The target was DsrE, a sulfur reduction protein from Sulfobacillus. The site was a surface of strands and loops flanked by helices, and the binder was a nanobody, numbered here sequentially along its chain.

Target sequence: MAKLLVLIVSGPNDPAKVKAGLGFSIVSQQSEQVDDVKICFFADGVEVLAPGAIQPFESLIHKVQELGIFTMACQLHAEQKHLDDVIRKEQPTIDLHYVGEDLVKALTEGYQFVSF

Starting nanobody: QVQLVETGGGLVQPGGSLRLSCTASGFTVSSYLMTWYRQAPGKQRELVAVIRRIDGEKNYTDSVRGRFTISRDNTKNMVYLQMNSLKPEDTAVYYCNVNRRNSWGQGTQVTVSS

The predicted pose of the binder on its target:
Amino acid sequence: MAKLLVLIVSGPNDPAKVKAGLGFSIVSQQSEQVDDVKICFFADGVEVLAPGAIQPFESLIHKVQELGIFTMACQLHAEQKHLDDVIRKEQPTIDLHYVGEDLVKALTEGYQFVSF
Amino acid sequence: QVQLVETGGGLVQPGGSLRLSCTASGFTVSSYLMTWYRQAPGKQRELVAVIRRIDGEKNYTDSVRGRFTISRDNTKNMVYLQMNSLKPEDTAVYYCNVNRRNSWGQGTQVTVSS
Repeated sequence: MAKLLVLIVSGPNDPAKVKAGLGFSIVSQQSEQVDDVKICFFADGVEVLAPGAIQPFESLIHKVQELGIFTMACQLHAEQKHLDDVIRKEQPTIDLHYVGEDLVKALTEGYQFVSF
Repeated sequence: QVQLVETGGGLVQPGGSLRLSCTASGFTVSSYLMTWYRQAPGKQRELVAVIRRIDGEKNYTDSVRGRFTISRDNTKNMVYLQMNSLKPEDTAVYYCNVNRRNSWGQGTQVTVSS
């Protein structure tokens, strides 16, 4: 059975790629052919979670959370963009963390990576 | 297999306290963001509390802030919800969750009534 890590690297300026990544995560989580799905907002993708940018994606993010898809965001990139405090406050169920070791661990655990 | 078992619920008077426990198996609680949710009859399940993994930073919904405390014991692989100053509006089934495909346990009923 497949294990999937979806990297959202596109920011809010490319809403089609962000929506595709979130939508594919939702479809994959609901598939019996997929054992696990993780989402990581990475690089410019962390900007999606900011209060002024998140609105086009809110229904998809709500569905991701409703399905219990493990969702993390890179704390380093959020800090570099000065978004870490607001994301931590406004998105309490998104795991804001220094994700480098998590991504390496996912590779060693056999997760297939797809980026959007 | 991931399993989550909630215990510690019960009937309590307004102003009282309860401590809920979540026993986890099949994963390590310190490696994941852990949550408590609650669901009152006829209502949607709502977030109550969050504990983040490495630094243990905590967040709460506004209606419980200052009254409830989430914590964990990594050696026992458990998560707790200490509930103080309970109100009738806290009456619900309480669930812990790890946001994995092995969804929800049975939950534990908390009833706050005179």

The site centered on target residues 67–72 and 88–97, together with D102. All structures and binding changes described here were predicted by computation, and none was observed in an experiment. Each variant was made from the best design so far, the incumbent, and compared with it.

The first change was R101D, in the binder's CDR3. R101 lay against target Q29 and hydrogen-bonded to the backbone of Q29, S31 and V34. The change was predicted to be neutral, and the starting design remained the incumbent. D101 only grazed target G68. Binder R100 gained a hydrogen bond to the backbone of target K38, while binder L33 and R53 lost their packing against target T93 and D95, respectively. Either the gains and losses balanced, or the arginine's contacts had been worth little.

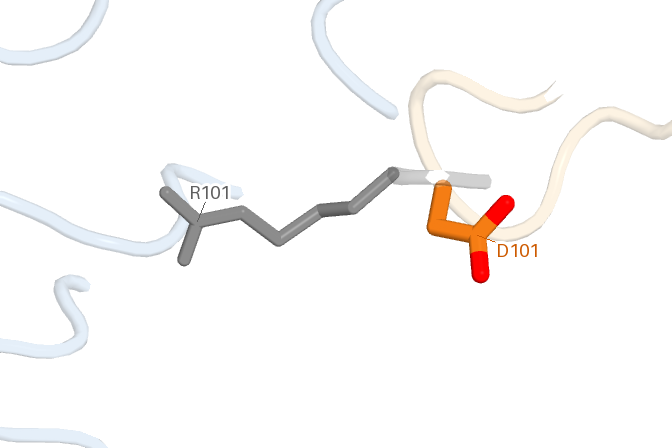
R101D, with the old binder superposed on the new pose and no target residue near enough to draw; in the close-ups, old side chains are gray, new ones orange and target residues blue. In every panel, a dashed line is a polar contact in that particular model; the description keeps to bonds found in a majority of the models.

E57W altered CDR2, where the binder's glutamate rested against target R88 and formed a salt bridge with it. The variant underperformed in silico by a wide margin, and no reliable pose was obtained. Tryptophan can stack against arginine, but it offers no negative charge, and the lost ion pair probably mattered.

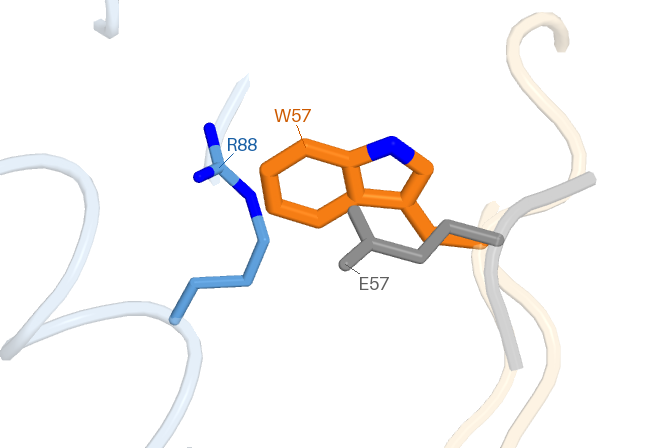
E57W near target R88, with the variant superposed on the incumbent's pose.

R53Y replaced a CDR2 arginine that packed against target D95 and H97 and formed salt bridges with D95 and D102. The predicted effect was negative, and the variant's placement was uncertain. A neutral aromatic ring would be expected to complement this acidic patch less well than a positive charge on a flexible chain.

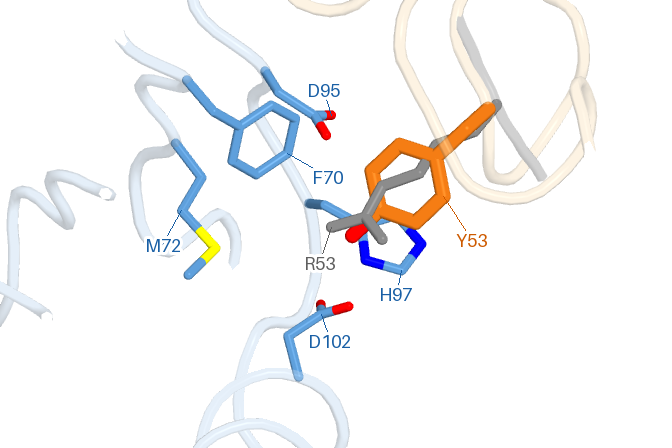
R53Y superposed on the incumbent's pose, with target F70, M72, D95, H97 and D102.

In CDR1, L33I exchanged the leucine lying against target T93 and D95 for its isomer. This was computed to be unfavorable, leaving no well-defined complex. The two residues are alike in size and hydrophobicity, so shape was the likely cause: isoleucine branches at the β-carbon, closer to the backbone.

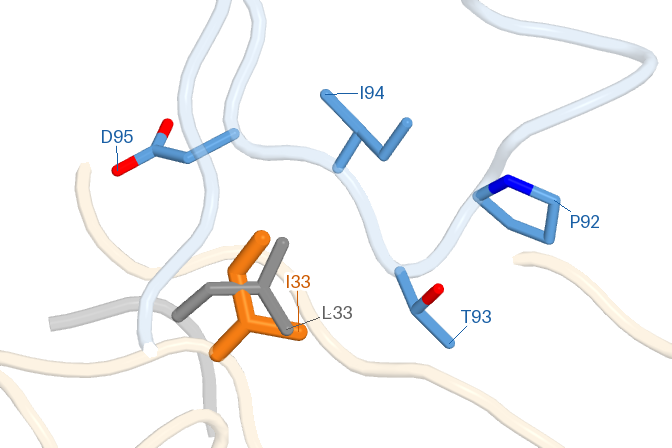
L33I beside target P92, T93, I94 and D95.

R52N changed a CDR2 arginine that hydrogen-bonded to the backbone of target P92 and I94, while sitting near the like charge of target R88. The change was predicted to be deleterious, and the binder could not be placed with confidence. Asparagine would remove any repulsion but is probably too short to make the same backbone bonds. An apparently awkward charge may be worth keeping when the same side chain anchors the interface.

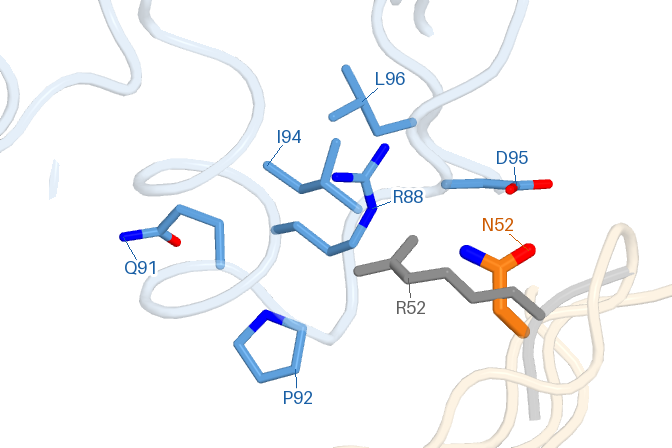
R52N with target R88, Q91, P92, I94, D95 and L96.

L33V put a smaller side chain in place of the binder leucine that touched target T93 and D95. It was predicted to destabilize the complex and gave no dependable pose. Valine shares isoleucine's β-branch and is shorter than leucine, which again suggested that hydrophobicity alone was not enough.

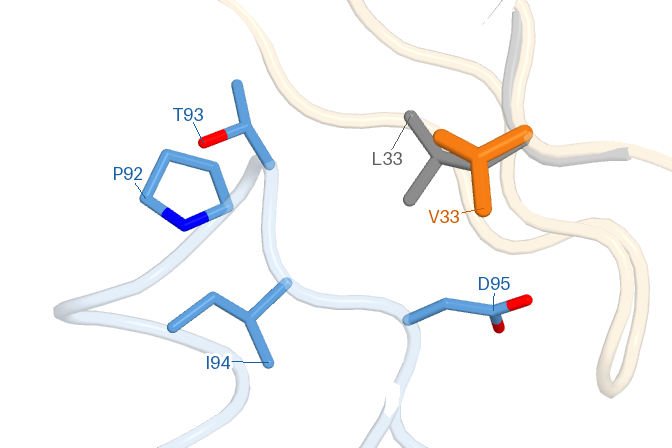
L33V superposed on the incumbent's pose, with target P92, T93, I94 and D95.

E57Y substituted tyrosine for the binder glutamate paired with target R88. This variant underperformed in silico, though less severely than E57W, and its binding mode was unresolved. A hydroxyl can accept a hydrogen bond, but it was apparently no substitute for a carboxylate.

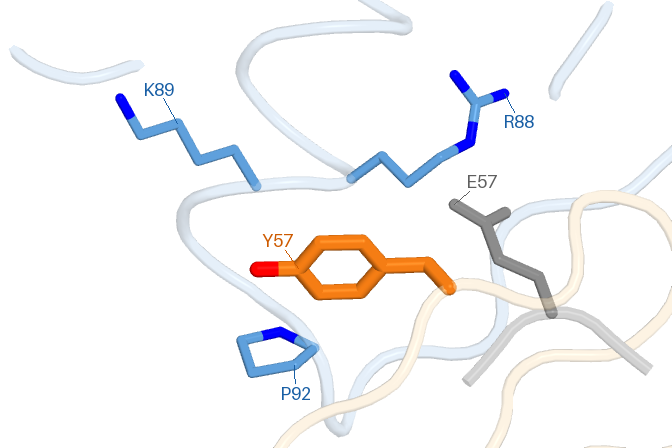
E57Y near target R88, K89 and P92.

E57H placed histidine at the same site, in exchange for the glutamate's salt bridge to target R88. The predicted effect was strongly negative, with no trustworthy pose. Histidine is mostly uncharged at neutral pH and would repel arginine if protonated. All three replacements thus pointed to a need for negative charge, although their bulky rings could also have contributed.

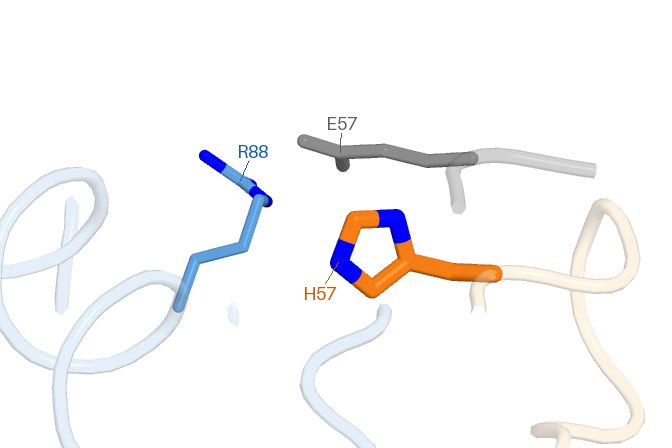
E57H and target R88.

R100G removed a CDR3 side chain that made only marginal contact with target G68. The change was predicted to be highly beneficial, and this variant became the incumbent. G100 lay lightly against target G68, I69 and F70, and the neighboring binder residue N99 gained a hydrogen bond to the backbone of target T71. Glycine's small size and conformational freedom probably let the loop settle against the strand, so that the gain came through a neighbor.

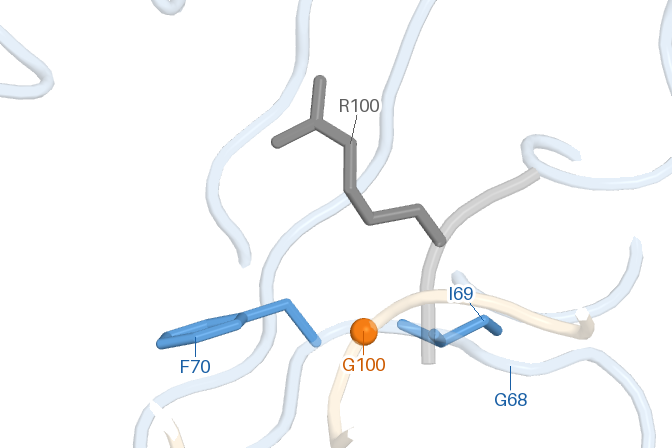
R100G alongside target G68, I69 and F70.

R53Y was then made in the design carrying G100, where binder R53 still contacted target H97 and bridged to D95 and D102. It was computed to be highly unfavorable, and the pose was again uncertain. The altered CDR3 evidently did not compensate for losing the charge at this position.

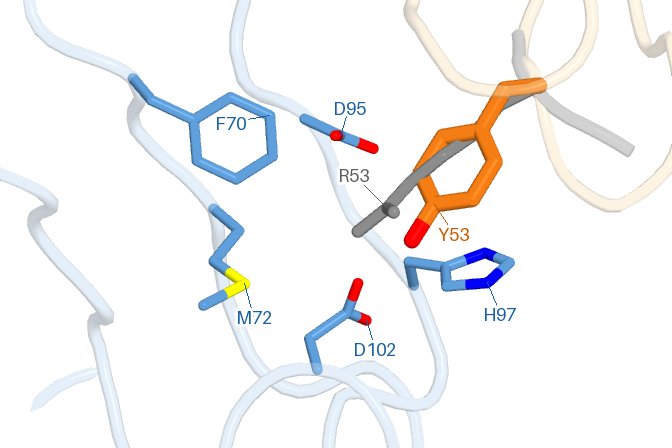
R53Y in the G100 background, superposed on the incumbent's pose, with target F70, M72, D95, H97 and D102.

N102S shortened a binder CDR3 residue that touched target L67 and hydrogen-bonded to the backbone of E66. The variant outperformed the incumbent in silico and replaced it. S102 merely brushed target L67 and G68, and the hydrogen bond was gone. The contacts did not explain the gain, though a smaller residue may have been easier for the loop to accommodate.

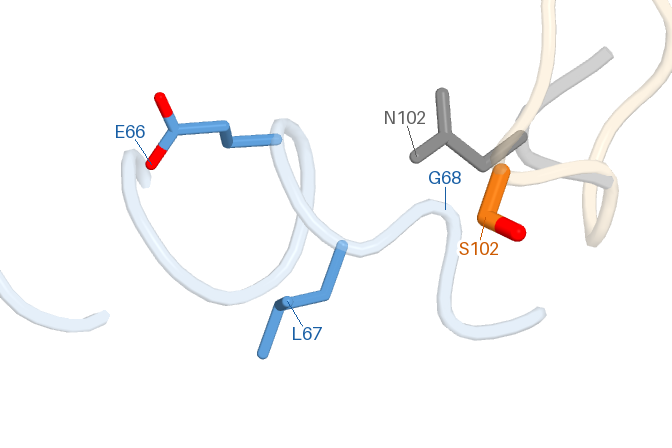
N102S with target E66, L67 and G68.

L33Y introduced an aromatic ring where the binder's leucine met target T93 and D95. The change was predicted to destabilize the complex severely, and no convincing pose emerged. Tyrosine was probably too large for a space that leucine already fitted well.

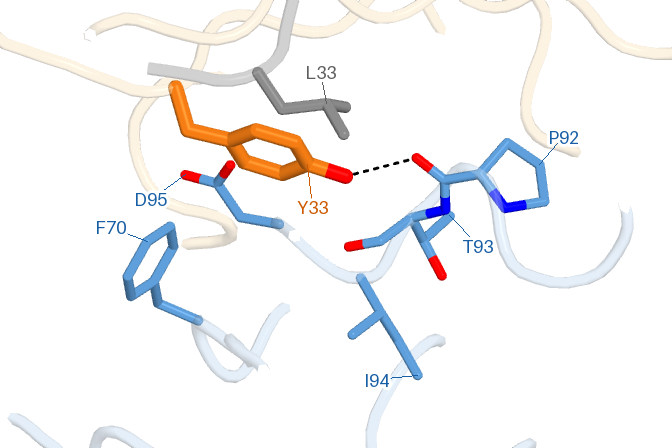
L33Y among target F70, P92, T93, I94 and D95.

L33R offered a positive charge in place of the same leucine, next to target T93 and the acidic D95. It was predicted to be strongly deleterious, with an ill-defined binding mode. A salt bridge to D95 was conceivable, but binder R53 already supplied one, and a long charged chain may have crowded the site. Taken together, the substitutions at position 33 suggested a close steric fit, sensitive to branching and more so to added bulk.

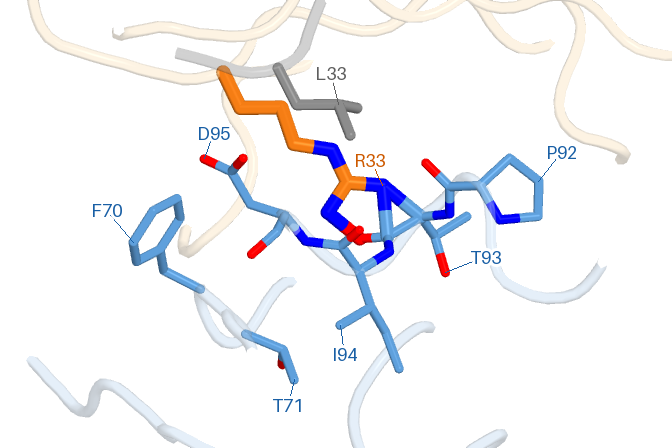
L33R among target F70, T71, P92, T93, I94 and D95.

R53Q put a neutral amide in place of the binder arginine that lay against target H97 and paired with D95 and D102. The variant underperformed badly in silico and could not be positioned reliably. Glutamine is flexible and can donate hydrogen bonds, yet like tyrosine it lacks a positive charge. That shared deficiency was the simplest explanation for both results.

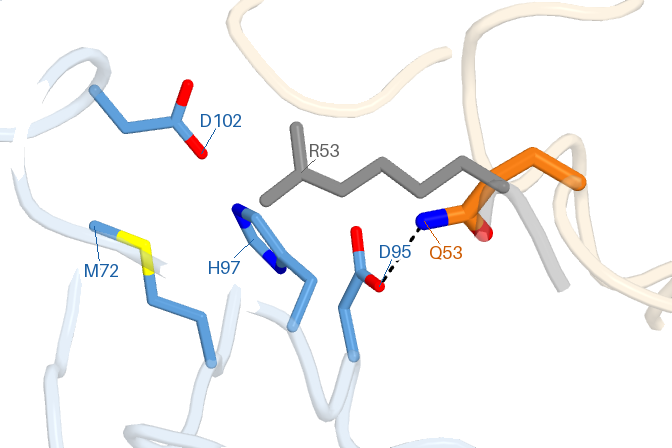
R53Q with target M72, D95, H97 and D102.

R101N revisited a CDR3 arginine that, in the current incumbent, only skimmed target G68 and no longer made its original contacts. The predicted effect was positive, and the change was kept alongside G100 and S102. The backbone of N101 formed a hydrogen bond with the backbone of target G68, so the benefit probably came from loop conformation. The similarly sized aspartate had been neutral, but it was tested in a different CDR3 background, and the difference could not be assigned to charge alone.

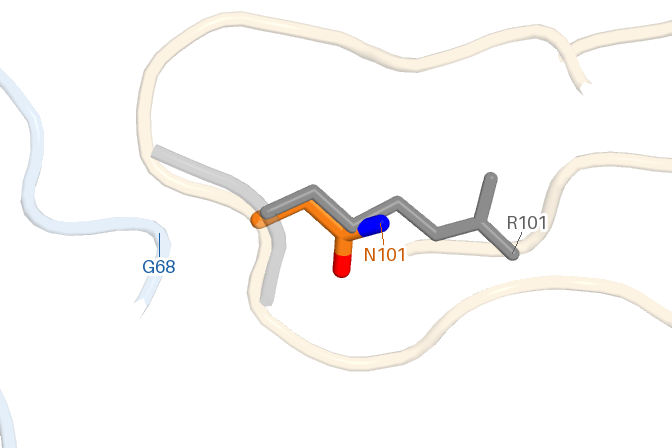
R101N beside target G68.

I54G removed a CDR2 side chain that had packed against target H97 in the starting design but by now scarcely reached it. The change was computed to be favorable and was retained. G54 made no persistent contact with the target, so the contacts offered no direct explanation. Glycine may have eased the turn next to binder R53, or removed a hydrophobic group that was poorly buried.

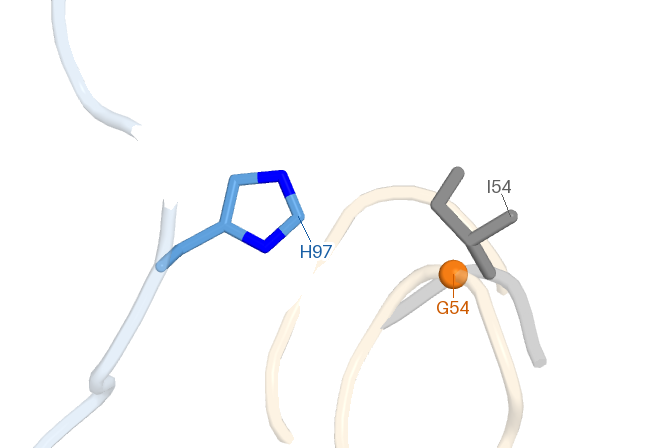
I54G and target H97.

The best design overall combined I54G, R100G, R101N and N102S. It far outperformed the starting nanobody in silico, and its interface was predicted with confidence.

Final nanobody: QVQLVETGGGLVQPGGSLRLSCTASGFTVSSYLMTWYRQAPGKQRELVAVIRRGDGEKNYTDSVRGRFTISRDNTKNMVYLQMNSLKPEDTAVYYCNVNGNSSWGQGTQVTVSS

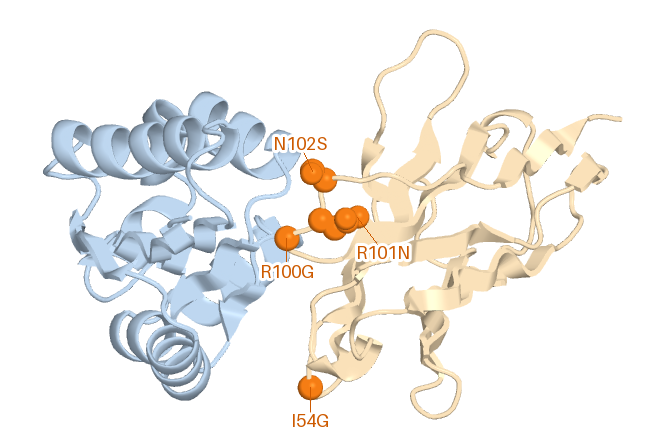
The whole final complex, with the target in pale blue, the binder in pale orange and the side chains that differ from the start as orange spheres.

For this target, the predictions favored a binder that kept its charged CDR2 anchors. Position 53 called for arginine, facing target D95, D102 and H97, and position 57 for glutamate, opposite target R88. Arginine was also preferred at position 52, where in the final model it hydrogen-bonded to the backbone of target R88 and I94 despite the nearby like charge. At position 33, leucine suited the surface of target T93 and D95 better than any replacement tried. Further packing came from binder Y32 against target F70, L47 against P92 and T93, and V50 and N59 against P92, although these positions were not varied.

Around this core, the predictions favored smaller residues: glycine at binder positions 54 and 100, asparagine at 101 and serine at 102. These accompanied a CDR3 in which N99 lay against target F70 and bonded to the backbone of T71. The changes they disfavored were loss of charge at 53 or 57, shortening of the side chain at 52, and β-branched or bulky residues at 33. The predicted gains all came from trimming side chains at the margin of the interface while leaving its anchors intact.